Researcher: The target is the damage-inducible protein DinB, possibly just one domain of it, and the binder is an 88-residue minibinder. The surface it covers combines helices, strand and loops, and it mixes acidic and basic side chains with a few greasy ones. These are the sequences we start from.

Target: MLHHQYNLVLSSRAIILDYIENISEEDFLSENSTFGRGSIRNLLVHIGDTYASWIAERALKKEIIYKPFDDYSTLADCLLYFNVINGYVRDFLDTYESDYLTDLEIIRNGTTVSLSPLKLFTHVITHEFHHKGQMMSLSRHLGYIPVDADIIH

Starting design: QLPPFEEMSPEQQKKVKAEAVVKKAAANYQRYKESGDKAAQYEAIRLVKELQDRYGVLADDFDLLYEQSGLLTKEIAEAFKNPAERLS

Predicted starting complex, target first:
């Protein structure tokens, strides 16, 4: 079930990434602090980092190298990052497909918290849609016409 | 002054460990600034995340670490706020 849900998230992400291909490199990198993370590039990288942090590092116990925003200078760099992220999500879903309701113990903010694989997955996919909304608002402020990337558009 | 580490309370031991991680992160960032060592930059970011996850050091705490304790320069404290916010 969760694999099919992620496929729906991927379909929505593809619409956003196709739209971003039409945004100039200058506008892709242009920072505006009103939109939380500064730029479209920063928002894409932050989405990937949240998947890496919760899914790969915290749940799967992988060692993750987090690179600065400036290491992702093009949309293609972000696409390569999302290919790595997709691998982490597949590994996570494969690991917990038979039991996604039993809590995991996760160290966060100096303490141990108990979170189910279902809650972790729900957190990262809804977080992605939150920031997709910010990217569409930012693109409108940059003079572009936003696309509809809802699951049902 | 402070007792030997082994005689400290768990809370004091955690603070000492956190300060060692702060110093290690700062040293890695300084190496990056001086020589362009990207691996040192990445390690500094990893250590900032460790400070948050294991020791509860959040983005706003870096201002306190520079202002109150002198463990960080202003430049380094500002540099660490971005990865701390980004990865929270």
């Amino acid at each position: 079930m969760l694999h099919h849900q992620y496929n729906l998230v991927l379909s929505s992400r593809a619409i956003i990434l196709d739209y971003i291909e039409n945004i100039s490199e200058e506008d892709f990198l242009s920072e505006n602090s009103t939109f939380g993370r500064g730029s479209i590039r920063n928002l894409l990288v932050h989405i990937g980092d949240t998947y890496a942090s919760w899914i790969a590092e915290r749940a799967l116990k992988k060692e993750i190298i987090y690179k600065p925003f400036d290491d992702y200078s093009t949309l293609a760099d972000c696409l390569l990052y999302f290919n790595v992220i997709n691998g982490y999500v597949r590994d996570f879903l494969d690991t917990y497909e038979s039991d996604y309701l039993t809590d995991l113990e996760i160290i966060r903010n100096g303490t141990t918290v108990s979170l189910s694989p279902l809650k972790l997955f729900t957190h990262v996919i809804t977080h992605e849609f939150h920031h997709k909304g910010q990217m569409m608002s930012l693109s409108r402020h940059l003079g572009y016409i936003p696309v509809d990337a809802d699951i049902i558009h | 002054q402070l007792p030997p580490f082994e005689e400290m309370s768990p809370e004091q031991q955690k603070k000492v460990k956190a300060e060692a991680v702060v110093k290690k992160a700062a040293a890695n960032y300084q190496r990056y600034k001086e020589s362009g060592d990207k691996a040192a930059q990445y390690e500094a970011i990893r250590l900032v995340k460790e400070l948050q996850d294991r020791y509860g050091v959040l983005a706003d705490d870096f201002d306190l670490l520079y202002e109150q304790s002198g463990l960080l320069t202003k430049e380094i404290a500002e540099a660490f706020k971005n990865p701390a916010e980004r990865l929270s």

Modeller: Two parts of the binder do most of the work. On helix 2, Tyr42 and Ile45 pack around the target's loop at Ile65 to Pro68, while Lys38, Lys49 and Asp53 pair with the target's Asp71, Glu57 and Arg58. On helix 4, Arg86 forms a salt bridge with the target's Asp49 and packs on its Phe69. The structures and the effects we discuss both come from a prediction model, and no experiment has confirmed any of them.

Researcher: Begin with Q52S, on helix 2. What is Gln52 doing?

Modeller: Very little: it sits at the edge of the target's Asn109 and Gly110. With serine, the design is predicted to bind about as tightly as before, so the starting design stays the current lead. Ser52 keeps the same marginal position. Some modelled contacts shift on helix 4, where Arg86 loses two of its hydrogen bonds, but the prediction hardly responds.

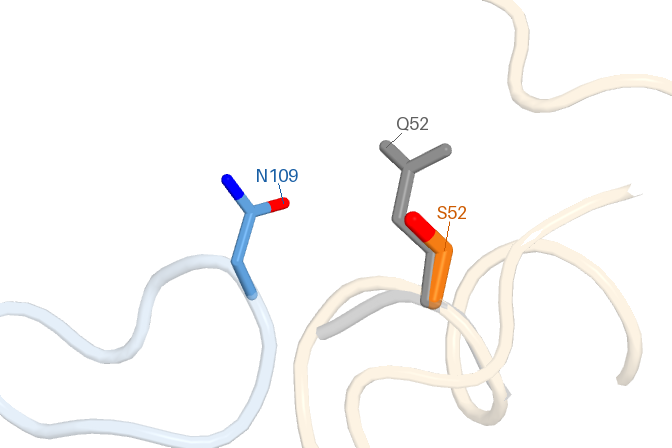
Close-up of Q52S beside the target's Asn109, with the old side chain in gray, the new one in orange and the target in blue. Throughout, dashed lines are the polar contacts of just the one model drawn; the discussion ignores those that don't recur across predictions.

Researcher: Next is P83V, at the start of the helix 4 segment that meets the target. Does Pro83 touch anything?

Modeller: It has no steady contact with the target. The substitution is nonetheless predicted to bind far more tightly, and it becomes the current lead. Val83 makes no steady contact either. The one gain is elsewhere, where the binder's Leu58 now packs on the target's Asn109. That seems too little to account for so large an effect, so the contacts leave it largely unexplained.

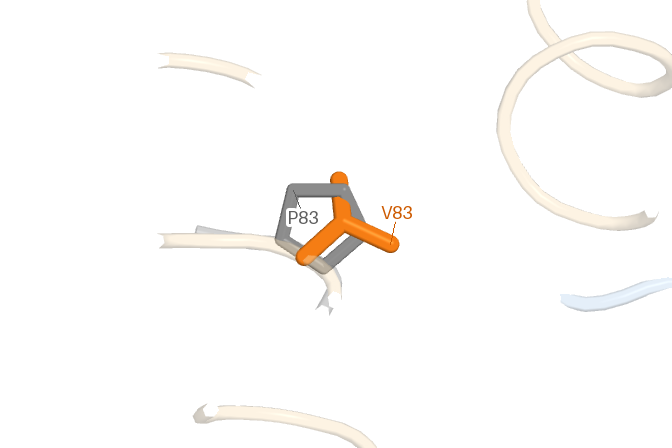
Close-up of P83V, with no target residue near enough to be drawn.

Researcher: On that lead, K14Y changes helix 1. What does the lysine contribute?

Modeller: Its side chain hydrogen-bonds to the backbone of the target's Gly110. Swapping in tyrosine leaves predicted binding essentially unchanged, and the lead stands. Tyr14 only comes near Gly110, so the lysine's bond is gone. Meanwhile the backbones of the binder's Gln52 and Ser88 pick up hydrogen bonds to the target's Asn109 and Arg108, which may offset the loss.

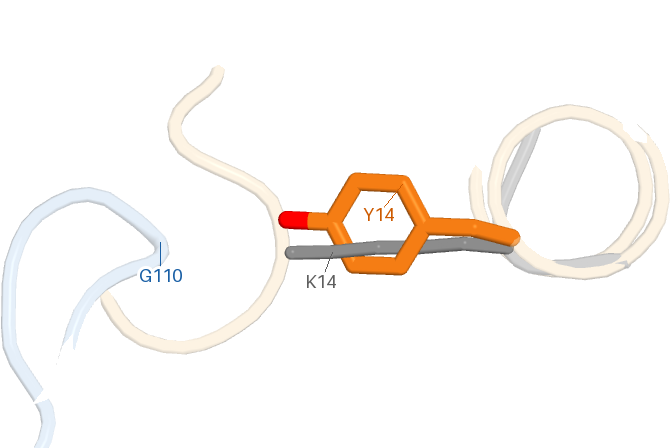
Close-up of K14Y beside the target's Gly110.

Researcher: D53E keeps the negative charge and lengthens the side chain. What does Asp53 hold on to?

Modeller: It makes a salt bridge with the target's Arg58, lies close to the like-charged Glu57, and bonds backbone to backbone with Gly110. The glutamate version is predicted to bind far more weakly, so it is dropped. Oddly, Glu53 still pairs with Arg58, and its backbone reaches both Asn109 and Gly110. The listed contacts don't explain the drop; the extra length may simply fit poorly here.

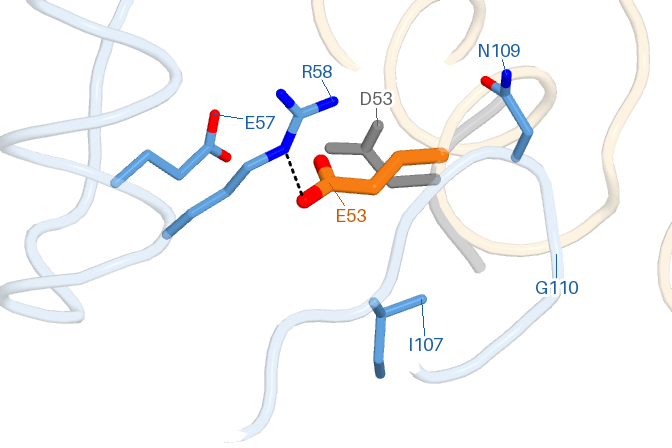
Close-up of D53E among the target's Glu57, Arg58, Ile107, Asn109 and Gly110.

Researcher: Now E85M, near the end of helix 4. Is the Glu85 side chain engaged?

Modeller: No, the contact there is a hydrogen bond from its backbone to the target's Arg37. Methionine makes no real difference to predicted binding, and the current lead is kept. Met85 retains the backbone bond and also packs on Arg37. That extra packing apparently adds little.

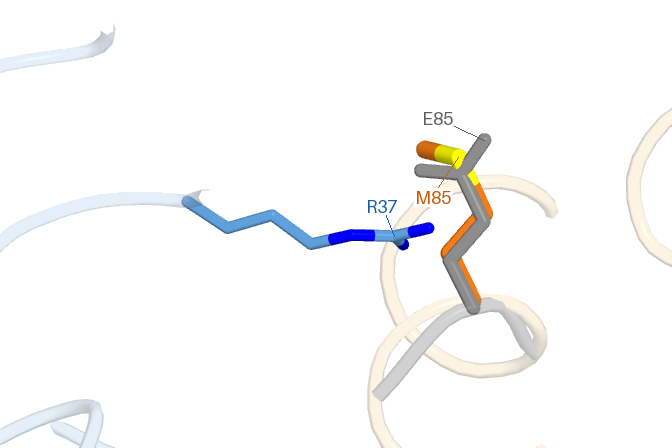
Close-up of E85M beside the target's Arg37.

Researcher: And E85D, which keeps the acid but shortens it?

Modeller: The starting point is the same, a backbone bond to the target's Arg37. Predicted binding again holds level, and the lead does not change. Asp85 keeps the backbone bond and adds a salt bridge with Arg37. A new charge pair might be expected to help, but no benefit shows in the prediction.

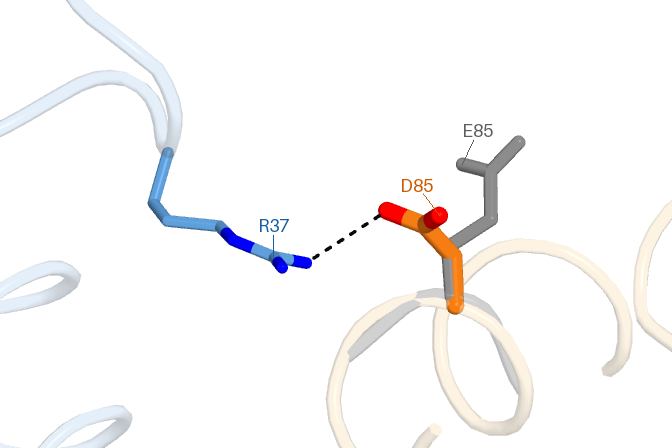
Close-up of E85D beside the target's Arg37.

Researcher: What about E85H, an aromatic ring in place of the acid?

Modeller: Once more, what is at stake is the backbone bond to the target's Arg37. Histidine is predicted to bind about as well as glutamate, so nothing is carried forward. His85 keeps that bond and gains no other contact. The likely reading is that the backbone matters more here than the side chain.

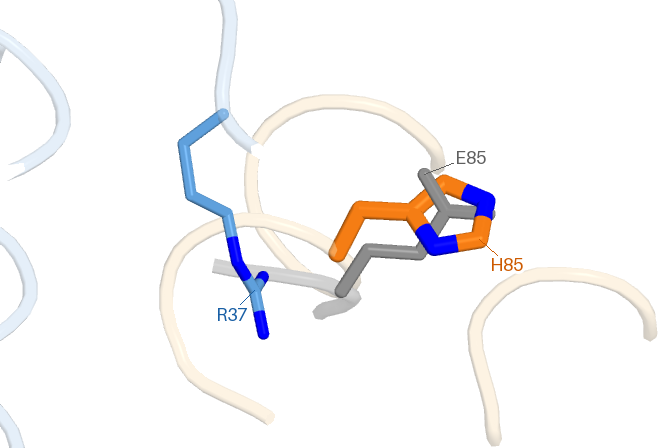
Close-up of E85H beside the target's Arg37.

Researcher: Return to helix 2 for D53Y. This one removes the charge and adds a large ring.

Modeller: In the current lead, Asp53 has its salt bridge with the target's Arg58 and its backbone bond to Gly110. Tyrosine is predicted to bind far more weakly, and the substitution is rejected. Tyr53 packs on the target's Arg58 and Ile107 and keeps backbone bonds to Asn109 and Gly110, but the salt bridge is lost. So is the one between the binder's Lys49 and the target's Glu57. Like glutamate, tyrosine is bigger than aspartate, so size may be part of the problem in both cases.

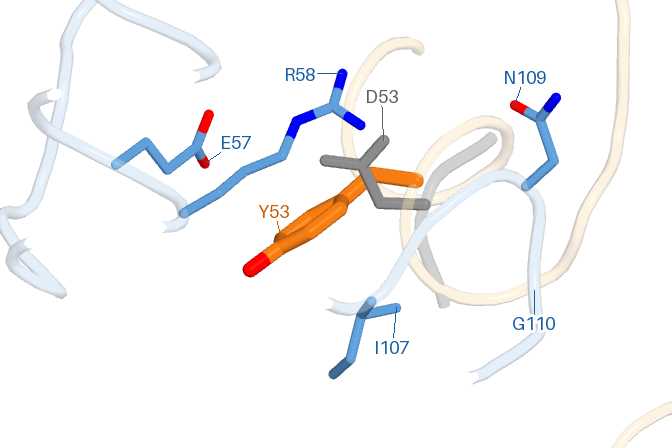
Close-up of D53Y among the target's Glu57, Arg58, Ile107, Asn109 and Gly110.

Researcher: R86L replaces the busiest residue on helix 4. List what Arg86 does first.

Modeller: Its side chain forms a salt bridge with the target's Asp49, hydrogen-bonds to the backbone of Lys67 and packs on Phe69. Its backbone also bonds to His46. With leucine, the design is predicted to bind far more weakly, and the lead stays put. The model no longer places the binder with confidence, so contacts for Leu86 can't be read. A plausible cause is that leucine has no charge to offer Asp49.

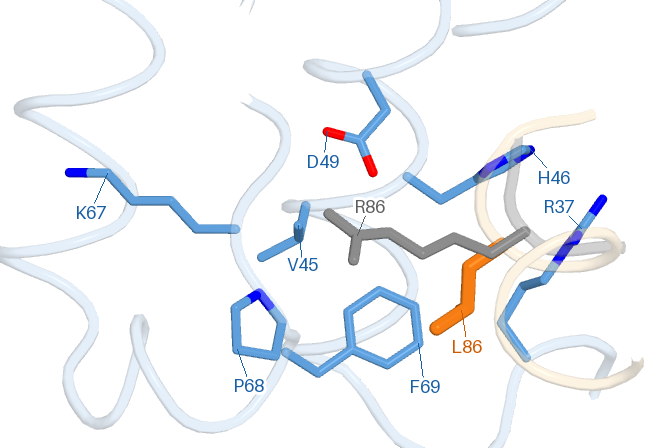
Close-up of R86L, with the variant laid onto the earlier design's pose, near the target's Arg37, Val45, His46, Asp49, Lys67, Pro68 and Phe69.

Researcher: Position 85 again, this time with E85L, a plain greasy side chain.

Modeller: Glu85 still offers only its backbone bond to the target's Arg37. Leucine leaves predicted binding where it was, and the current lead continues. Leu85 keeps the bond and adds nothing. Acidic, aromatic and greasy side chains all come out alike here, which fits a position where the backbone makes the contact.

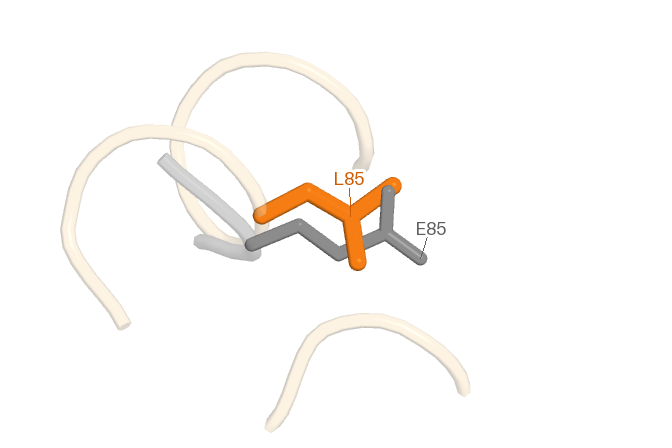
Close-up of E85L, with no target residue near enough to be drawn.

Researcher: Then Q30R on helix 1, which introduces a positive charge.

Modeller: Gln30 has no steady contact with the target. The arginine version is predicted to bind with much the same strength, so the lead is unchanged. Arg30 makes no steady contact either, and no other contact shifts. A charge this far from the target has nothing evident to pair with.

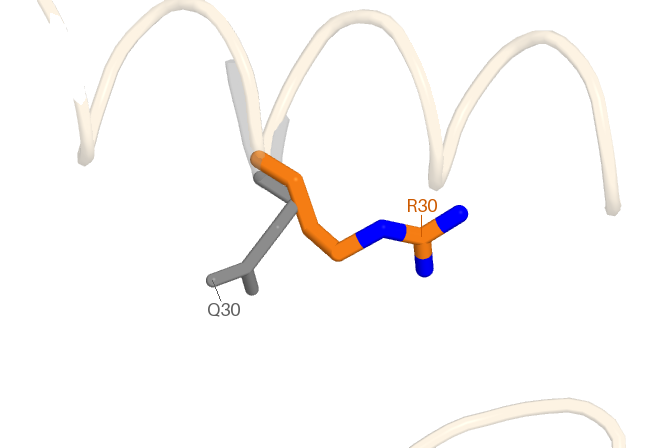
Close-up of Q30R, with no target residue near enough to be drawn.

Researcher: L51A trims a greasy side chain on helix 2. Is Leu51 part of the interface?

Modeller: Not directly, as it has no steady contact with the target. Alanine is predicted to bind more tightly, a clear step though a smaller one than P83V, and it becomes the current lead. Ala51 doesn't touch the target either. Around it, the binder's Lys49 now packs on the target's Ser53, and the backbones of Leu87 and Ser88 bond to Arg58. Those gains agree with the prediction, but how the smaller side chain would bring them about is unclear.

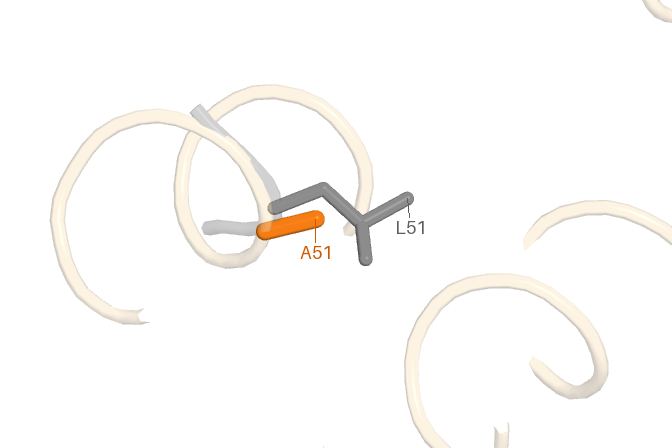
Close-up of L51A, with no target residue near enough to be drawn.

Researcher: R54D reverses a charge on helix 2. Where does Arg54 sit?

Modeller: It lies at the margin, near the target's Ile107 and Gly110 without a firm contact. Aspartate is predicted to bind more weakly, so the substitution goes no further. Asp54 holds the same marginal place, but losses appear elsewhere: Tyr42 no longer packs on the target's Asp71, Lys49 loses its packing on Ser53, and Leu87 loses its bond to Arg58. The charge reversal may be to blame, though the contacts don't show how.

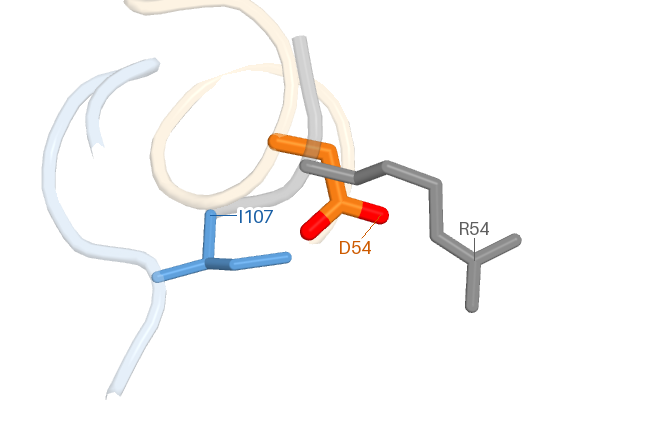
Close-up of R54D beside the target's Ile107.

Researcher: Q52S comes up again, now in the improved background. Has the role of Gln52 changed?

Modeller: Yes, its backbone now bonds to the backbone of the target's Asn109. Even so, serine is predicted to bind neither more tightly nor more weakly, and the current lead remains. Ser52 keeps that bond and adds one to Gly110. Since both bonds come from the backbone, the side chain probably matters little.

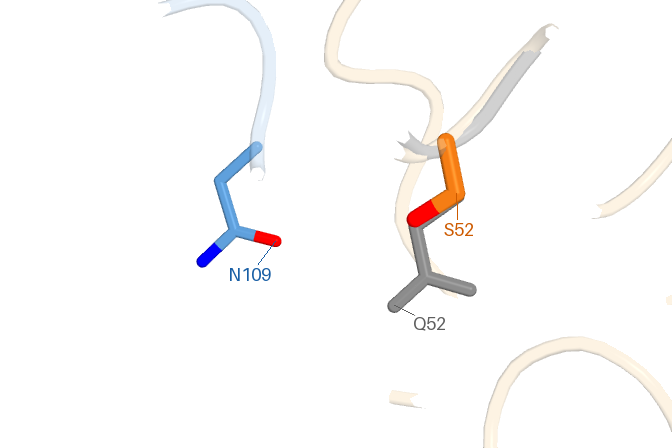
Close-up of Q52S beside the target's Asn109.

Researcher: K49N shortens a lysine and removes its charge. What does Lys49 do in the lead?

Modeller: It forms a salt bridge with the target's Glu57, hydrogen-bonds to Ser53, and packs on Ser53 and Tyr66, despite lying close to the like-charged Arg58. Asparagine is predicted to bind more weakly, and the lead keeps its lysine. Asn49 retains only a hydrogen bond to Glu57, while the backbone bonds from Leu87 and Ser88 to the target's Arg58 and Arg108 also vanish. Losing the positive charge opposite Glu57 is a likely contributor.

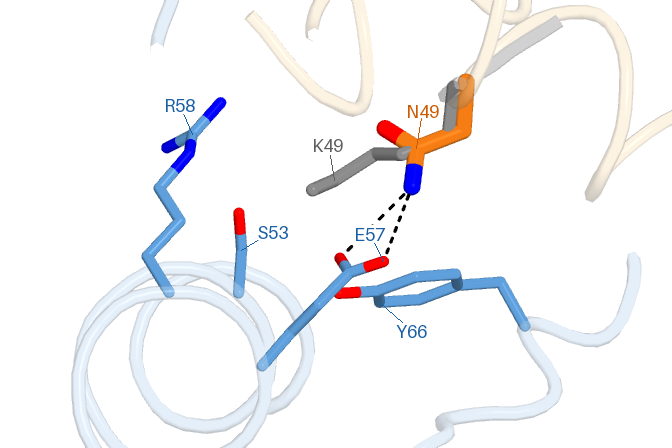
Close-up of K49N among the target's Ser53, Glu57, Arg58 and Tyr66.

Researcher: Y32A takes a large ring off helix 1. Does Tyr32 meet the target?

Modeller: It makes no steady contact. Predicted binding stays level with alanine, and the lead is retained. Ala32 makes no contact of its own, although the backbone of Gln52 picks up a bond to the target's Gly110. That extra bond brings no visible benefit.

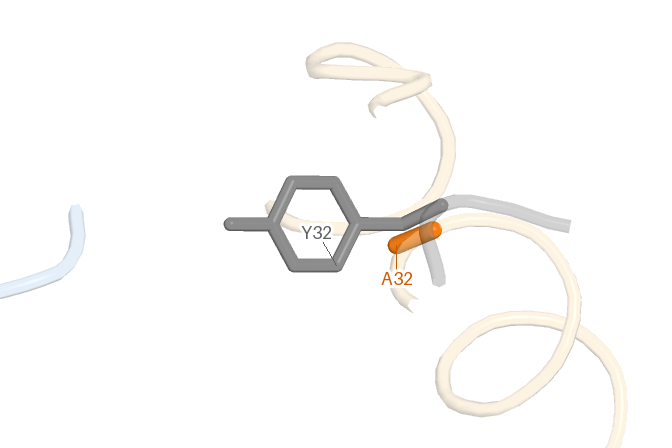
Close-up of Y32A, with no target residue near enough to be drawn.

Researcher: And V21T, also on helix 1, trading a greasy side chain for a polar one of similar size?

Modeller: Val21 has no steady contact with the target. Threonine is predicted to bind just as tightly as valine, so it isn't adopted. Thr21 stays clear of the target too, and the same Gln52 bond to Gly110 appears, again without effect. With the position away from the interface and the sizes so close, a neutral result is unsurprising.

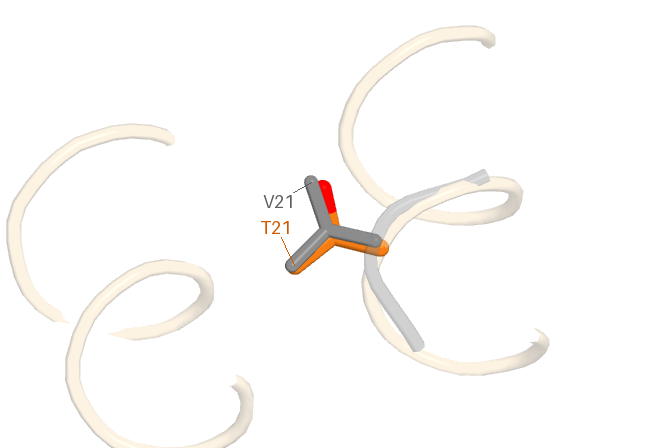
Close-up of V21T, with no target residue near enough to be drawn.

Researcher: Which design finishes as the best?

Modeller: The one carrying P83V and L51A together. It is predicted to bind far more tightly than the starting design, with a confidently modelled interface.

Final design: QLPPFEEMSPEQQKKVKAEAVVKKAAANYQRYKESGDKAAQYEAIRLVKEAQDRYGVLADDFDLLYEQSGLLTKEIAEAFKNVAERLS

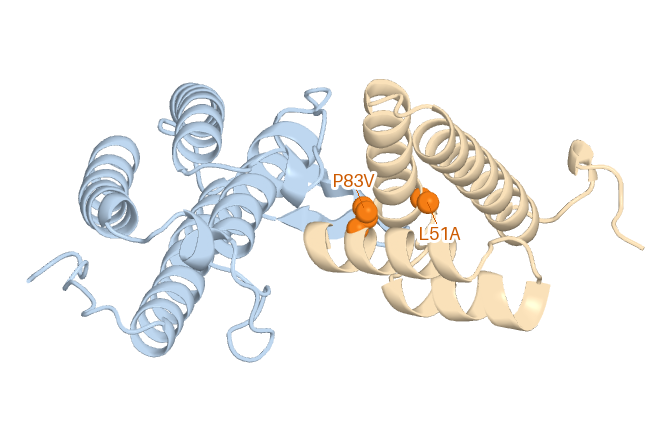
The whole final complex, with the target in pale blue, the binder in pale orange and the side chains that differ from the start as orange spheres.

Researcher: So what does this target want from a binder?

Modeller: The predictions favor matching its charges. Position 86 calls for arginine, facing the target's Asp49 and Phe69; the one replacement tried, leucine, does badly. Position 49 favors a long, positive side chain near Glu57 and Ser53. Position 53 favors a short acid beside Arg58, since neither a longer acid nor a bulky ring is tolerated. At position 54, an acid is best avoided.

Tyr42 and Ile45 supply the packing against the loop from Ile65 to Pro68, and Lys38 pairs with Asp71. None of these three is varied here, so their importance is inferred from contacts alone.

Positions 85 and 52 seem to work through their backbones and accept every side chain tried, and position 14 accepts tyrosine as well as lysine. The two gains, valine at 83 and alanine at 51, come from residues that don't touch the target. Positions just behind the interface are therefore worth exploring, even when the contacts can't say why they help.